Designing a minibinder for a probable inosine/xanthosine triphosphatase

How does a small protein grip a surface crowded with charged side chains that are already comfortable in water? That is the problem at this site on a probable inosine/xanthosine triphosphatase, where lysine-rich loops lie beside the start of a helix and the edge of a beta sheet. Every structure and outcome described here is computed, and none comes from a binding experiment.

Target sequence: MVKVIVGSKNPIKIEAVKAAFSNYFKELKVIGISVESDVSDQPKDYDETLQGARNRVLNLRKENDADFFVGIEGGMDKKQDKWFSYGCIVVLDSSGNEGVGLSSHFETPKKIVKELFNGKELGHVIDDLSSNSNSKQKGGASAFLTNGVLHRKDLYYPGIICALAPLINKKIYS

Starting binder, 69 residues: MEFDVKQPEFTDEQRELLRKAYKEYKKDDPNFGDSDLDLFIELLKEQGGKLKLSPDGKKTYYEYIVTNQ

The binder meets the site with two helices, the loop between them and a strand that pairs with the target's sheet. The variants form a ranked series, each compared with the best so far, called the working design. Mutations always refer to the binder.

1. What happens with E24D, I65V and N68V together? Binder Glu24 forms a salt bridge with target Lys9, Ile65 touches target Met1, and Asn68 lies against target Lys26, their backbones hydrogen-bonded. The combination is expected to hurt and is dropped. The model cannot place the variant with confidence. A shorter acid may struggle to reach Lys9, but either of the other mutations could be responsible.

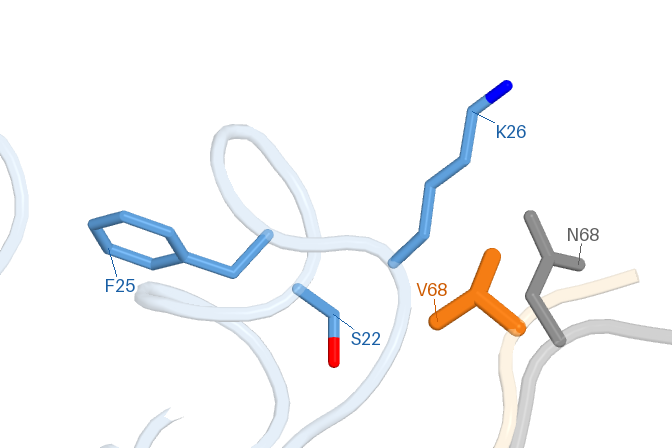
N68V beside target Ser22, Phe25 and Lys26, with the old side chain gray, the new one orange and the target's residues blue. Throughout, dashed lines are the polar contacts of just the one model drawn; the description keeps to bonds found in a majority of the models.

2. How do D36Y and F40R fare? Binder Asp36 has no lasting contact with the target, while Phe40 rests on target Pro11. This variant is far less likely to bind, by the model, and is set aside. No reliable complex emerges. Arginine probably makes a poor cover for proline's nonpolar ring, though its effect is not separated from that of the new tyrosine.

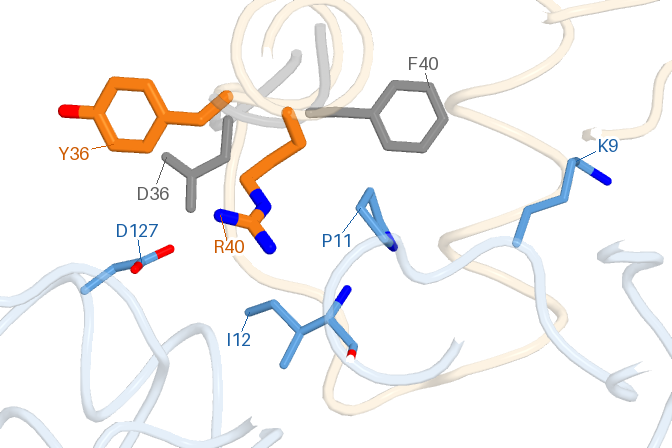
F40R and D36Y laid onto the earlier design's pose, near target Lys9, Pro11, Ile12 and Asp127.

3. What about D34S, L43E and K59I? Binder Asp34 hydrogen-bonds to target His124, Leu43 touches target Pro11, and Lys59 bonds to the backbone of target Ser34. The set is predicted to impair binding severely and is not kept. With no dependable structure to inspect, one plausible cause is the cost of pressing a charged glutamate against Pro11. Lost hydrogen bonds could add to it.

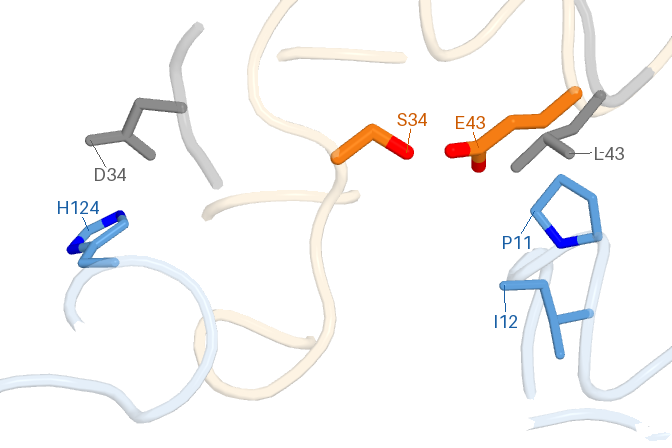
L43E and D34S laid onto the earlier design's pose, with target Pro11, Ile12 and His124.

4. What do Q47V and I65T change? Binder Gln47 lies against target Glu15 and hydrogen-bonds to its backbone, and Ile65 touches target Met1. Predicted binding stays about the same, so the working design stands. Val47 gives up the hydrogen bond but contacts both Pro11 and Glu15 on the target, while Thr65 still reaches Met1. The added nonpolar contact may roughly repay the lost bond.

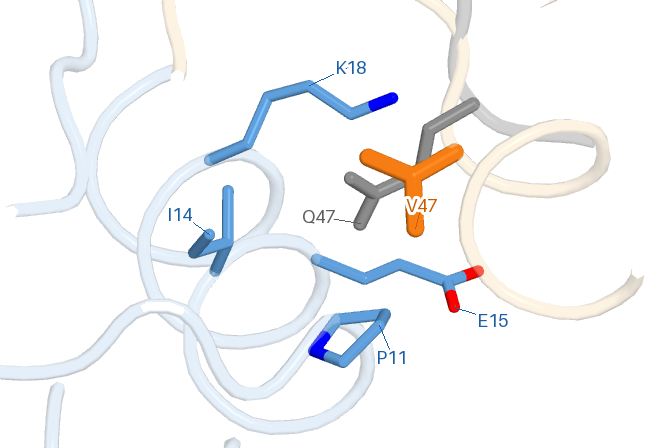
Q47V among target Pro11, Ile14, Glu15 and Lys18.

5. How does the site respond to D28M, V66W and N68Y? Binder Asp28 touches target Ser34 and Val35, bonds through its backbone to target Arg56, and sits near the like charge of target Glu36. Val66 meets target Lys18 and Leu28, and Asn68 meets target Lys26. The mutations are expected neither to help nor to hurt, and are left behind. Met28 removes the charge conflict, Trp66 extends to target Ser22 and Lys26, and the backbone bonds at the mutated positions survive. Losses nearby, including the bond from binder Asp29 to target Asn10, may cancel any gain.

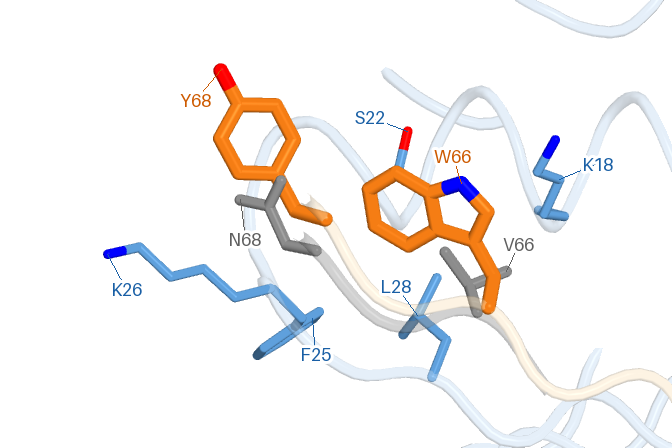
V66W and N68Y alongside target Lys18, Ser22, Lys26 and Leu28.

6. What follows from D28S and D29N? Binder Asp28 sits against target Ser34 and Val35, while Asp29 hydrogen-bonds to target Ser8 and Asn10 and pairs with the charge of target Lys13. The model makes binding much less likely, and the pair is rejected. The variant has no trustworthy placement. Since position 28 loses its charge without a net penalty in trial 5, suspicion falls on D29N, whose neutral amide cannot form a salt bridge. Neither mutation is tested alone, however.

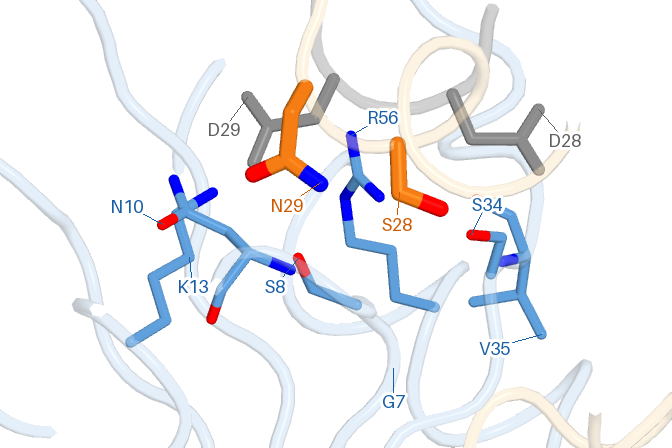
D28S and D29N laid onto the earlier design's pose, near target Ser8, Asn10, Lys13, Ser34 and Arg56.

7. What does E42Y do on its own? Binder Glu42, in the second helix, forms a salt bridge with target Lys138. The mutation is predicted to leave binding essentially unchanged and is not adopted. Tyr42 finds no steady partner, so the bridge appears dispensable, perhaps because water competes well for both charges.

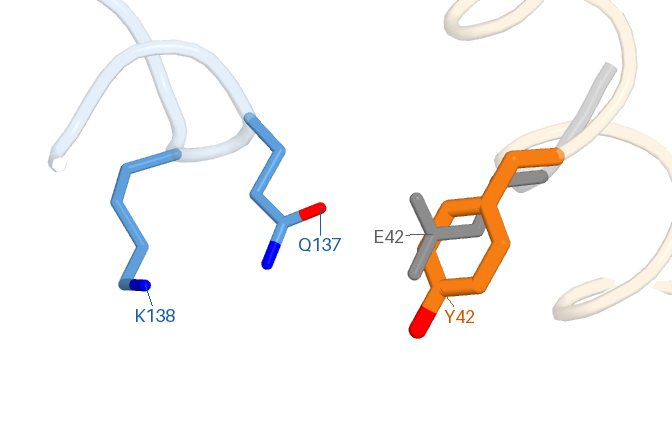
E42Y next to target Gln137 and Lys138.

8. Where do L43I, T60W and E63Q lead? Binder Leu43 contacts target Pro11, Thr60 hydrogen-bonds to target Lys9, and Glu63 touches target Ile31 and forms a salt bridge with target Lys29. Together they are expected to hurt badly, and none is retained. The model settles on no convincing complex. Isoleucine's branching could fit Pro11 poorly, tryptophan could crowd Lys9, and glutamine lacks the charge for the bridge, but the trial cannot distinguish these causes.

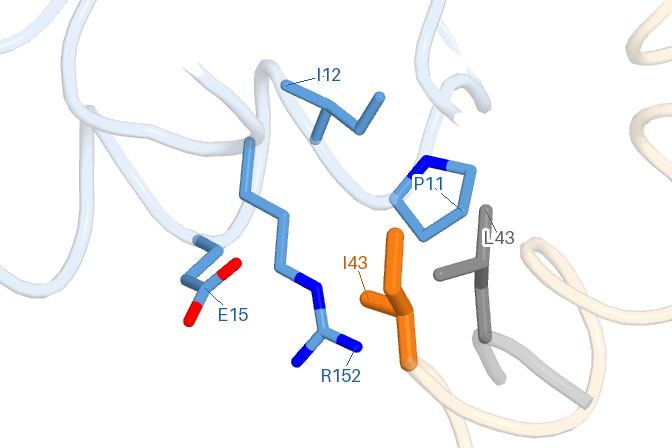
L43I with target Pro11, Ile12, Glu15 and Arg152.

9. What is the effect of Y25M? Binder Tyr25, in the first helix, leans on target Lys9 and Asn10. The mutation is predicted to improve binding and enters the working design. Met25 keeps the same partners, while binder Asp28 and Gln47 gain hydrogen bonds to the target backbone at Val35 and Pro11, respectively. A slim, flexible side chain may let the binder settle against this loop more easily than a rigid ring does.

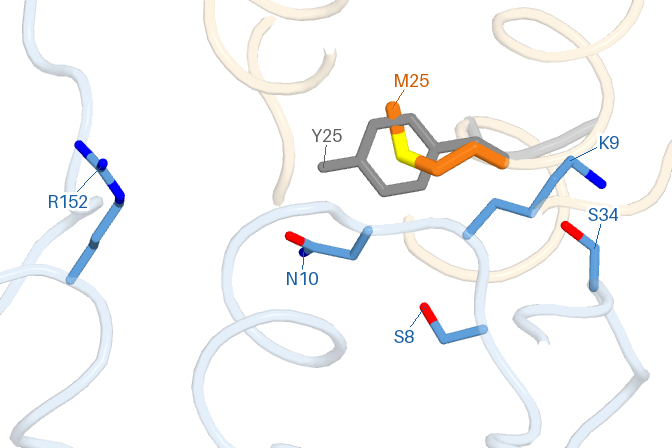
Y25M near target Ser8, Lys9, Asn10, Ser34 and Arg152.

10. How do the loop mutations F32S and D34I play out? In the working design, Phe32 touches target Asn10, and Asp34 bonds to target His124 while sitting close to the negative charge of target Glu121. The variant is more likely to bind, by the model, and both mutations are carried forward. The backbone of Ser32 hydrogen-bonds to target Arg152, and Ile34 joins the nonpolar side chains around target Pro11. These contacts and the relief of repulsion could all contribute, so the credit belongs to the pair.

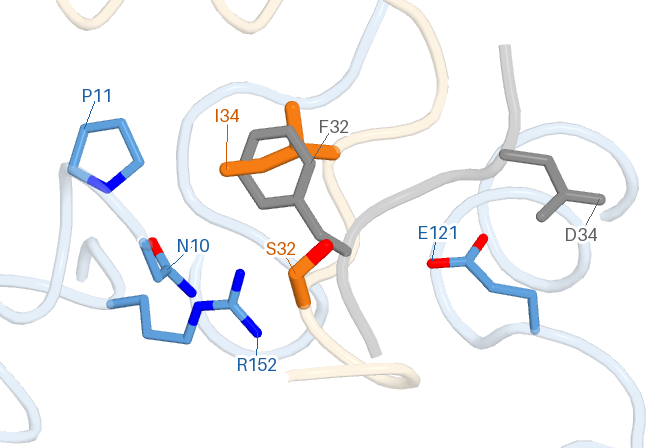
D34I and F32S, with the old binder laid onto the new pose, near target Asn10, Pro11, Glu121 and Arg152.

11. What comes of Y64W? Binder Tyr64 lies against target Lys18, and its backbone pairs with that of target Val30. The model rates binding about as likely as before, so tyrosine stays. Trp64 preserves both interactions and also presses against Val30, but binder Val66 loses touch with Lys18. The larger ring seems to trade one contact for another.

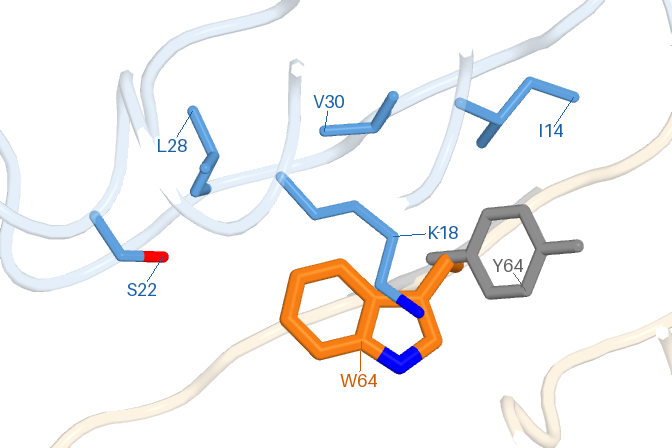
Y64W amid target Ile14, Lys18, Ser22, Leu28 and Val30.

12. What happens with Q47F, Y61I and Y64I? Binder Gln47 now touches target Pro11 and Glu15, bonding to the proline's backbone. Tyr61 rests on target Ile33, and Tyr64 on target Lys18. The set is predicted to improve binding greatly, and all three join the working design. Phe47 spreads across target Pro11, Ile12, Glu15 and Lys153. Ile61 only grazes the target, and Ile64 keeps its predecessor's contacts. Broader nonpolar coverage may help, as may isoleucine's preference for strands, but no single mutation can claim the gain.

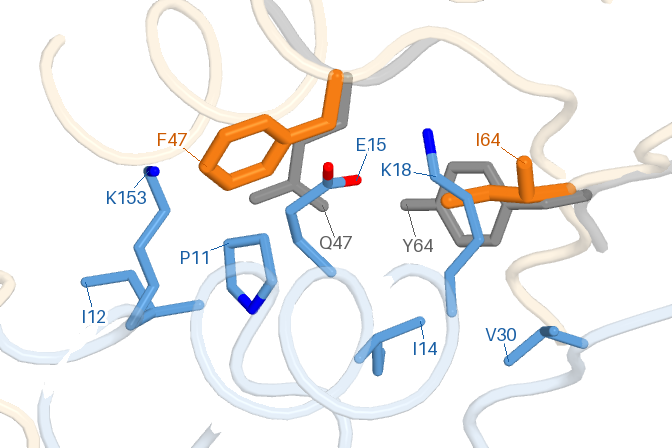
Q47F and Y64I with target Pro11, Ile12, Glu15, Lys18, Val30 and Lys153.

13. How does I65E fare? Binder Ile65 now contacts target Met1 and Lys29. The mutation is expected to make little difference and is passed over. Glu65 keeps both neighbors and adds a salt bridge to Lys29, while a bridge between binder Asp36 and target Lys136 disappears. As in trial 7, an individual charge pair may be worth little here.

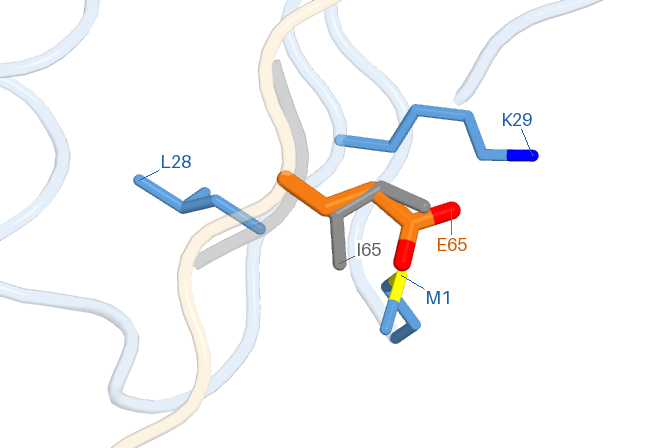
I65E beside target Met1, Leu28 and Lys29.

14. What does I61M do? Binder Ile61 makes only glancing contact with target Lys9, Ile31 and Gly32. Predicted binding holds level, and isoleucine remains. Met61 reaches target Ile33, as the original tyrosine does, which suggests that this contact adds little.

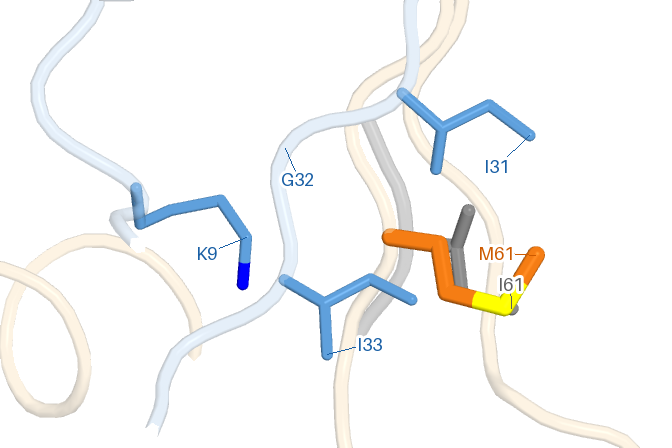
I61M near target Lys9, Ile31, Gly32 and Ile33.

15. What about S35K with F47Q? Binder Ser35 just brushes target Asp127, and Phe47 covers target Pro11, Ile12, Glu15 and Lys153. The variant is about equally likely to bind, by the model, and the working design is unchanged. Lys35 forms a salt bridge with Asp127 and bonds to the backbone of target Ser135. Gln47 covers less but regains its bond to the Pro11 backbone. Either the lysine offsets the loss of the ring, or phenylalanine matters less in trial 12 than its contacts suggest.

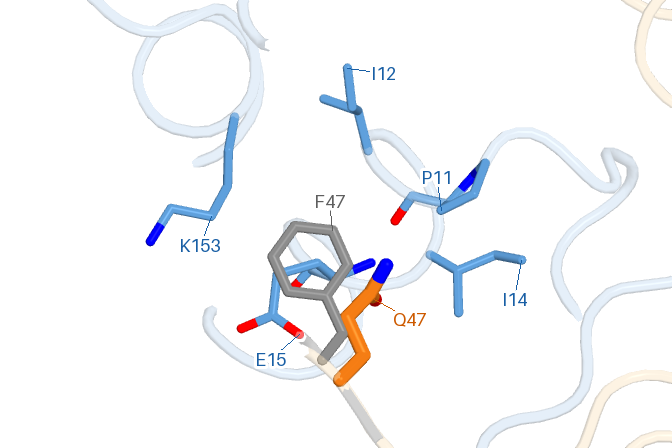
F47Q among target Pro11, Ile12, Ile14, Glu15 and Lys153.

16. How does the strand respond to I65A, V66Y and T67H? Binder Ile65 touches target Met1 and Lys29, Val66 meets target Lys18 and Leu28, and Thr67 skims target Met1, Lys26 and Glu27. No appreciable change in binding is predicted, and the set is not kept. Ala65 loses most of its contact, Tyr66 reaches further to target Ser22 and Lys26, and His67 settles against Glu27. The backbone bond to Leu28 persists, which may explain the tolerance for such different side chains.

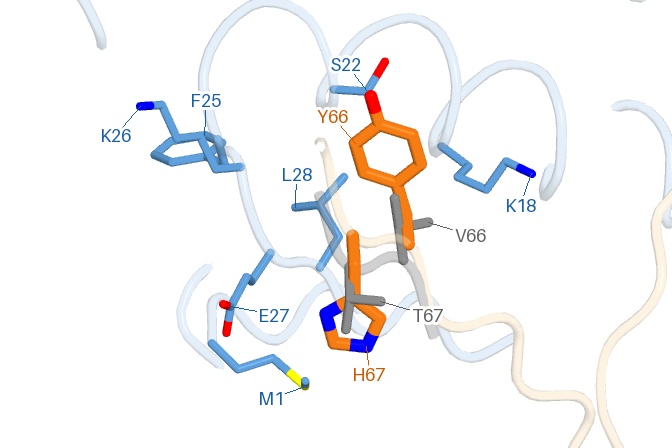
V66Y and T67H along target Lys18, Ser22, Lys26, Glu27 and Leu28.

17. Where do M25Y, D28Q and F47Y lead? Binder Met25 touches target Lys9 and Asn10, and Phe47 covers the patch around target Pro11. Asp28 now hydrogen-bonds to target Ser8, Ser34 and the Lys9 backbone, and forms a salt bridge with target Arg56. The combination is expected to hurt a great deal and is discarded. Both tyrosines keep the existing partners, but Gln28 shifts toward target Val35 and Glu36, giving up those hydrogen bonds and the bridge. That loss and the reversal of trial 9 probably both count, and a cost from Tyr47 cannot be excluded.

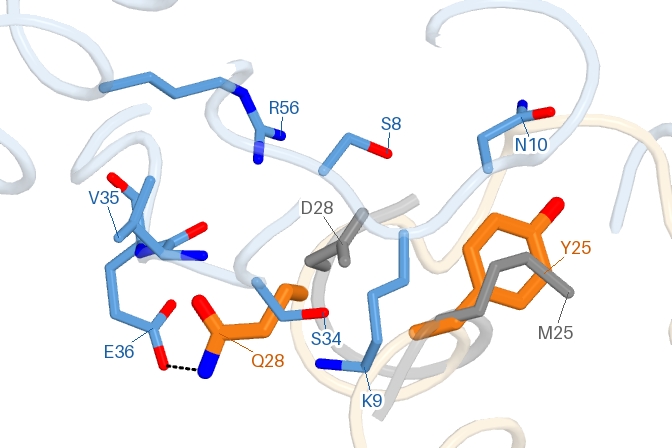
D28Q and M25Y with target Ser8, Lys9, Asn10, Ser34, Glu36 and Arg56.

18. What is the effect of A21Q? Binder Ala21, in the first helix, scarcely reaches target Lys9. The mutation is predicted to impair binding, so alanine stays. Gln21 makes fuller contact with Lys9, but the salt bridges from binder Lys27 to target Glu36 and from binder Asp28 to target Arg56 vanish, as does the bond from binder Lys59 to target Ser34. The longer side chain may nudge the helix out of position.

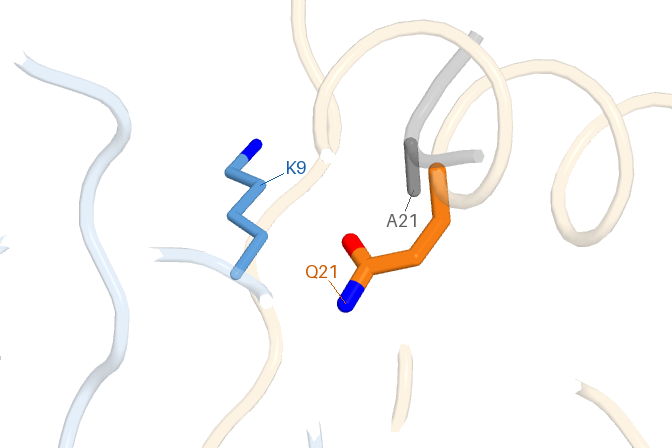
A21Q next to target Lys9.

The best design overall is the variant from trial 12, carrying Y25M, F32S, D34I, Q47F, Y61I and Y64I. By the model, it is far more likely to bind than the starting binder, and its interface is predicted with confidence.

Final sequence: MEFDVKQPEFTDEQRELLRKAYKEMKKDDPNSGISDLDLFIELLKEFGGKLKLSPDGKKTIYEIIVTNQ

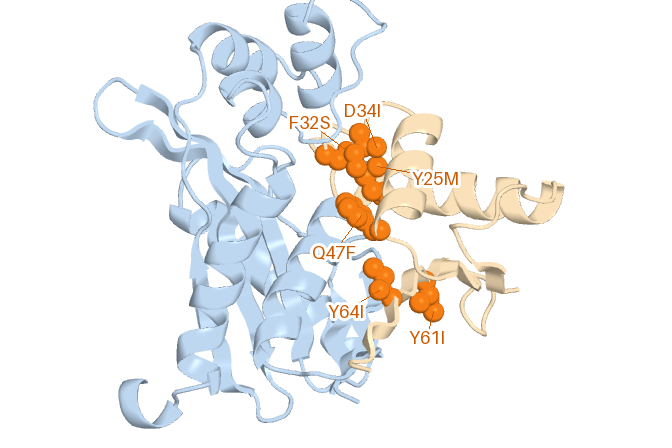
The whole final complex, with the target pale blue, the binder pale orange and the side chains that differ from the start as orange spheres.

So what does this target want from a binder? The predictions favor a nonpolar cover over target Pro11 and Ile12, supplied here by binder Ile34, Phe40, Leu43, Leu44 and Phe47. Variants that include a charge at position 40 or 43 fare very poorly. Position 47 is more forgiving, since glutamine does about as well when accompanied by Lys35.

Along the target's sheet, the predictions favor a strand that pairs backbone to backbone through binder positions 62, 64 and 66, continuing at 68. Isoleucines at 61 and 64 belong to the best combination, while larger aromatic side chains at 64 or 66 and an extra salt bridge from 65 bring no evident gain.

Around target Ser8, Lys9 and Asn10, the predictions favor flexible methionine over tyrosine at binder position 25, a small residue at 21, and short acids at 28 and 29 to meet target Arg56 and Lys13. The case for the acids rests on combined mutations, and Asp28 seems to matter mainly once its polar network has formed. The changes to avoid, by the model, are neutralizing both acids, adding bulk beside target Lys9 and putting charge against target Pro11.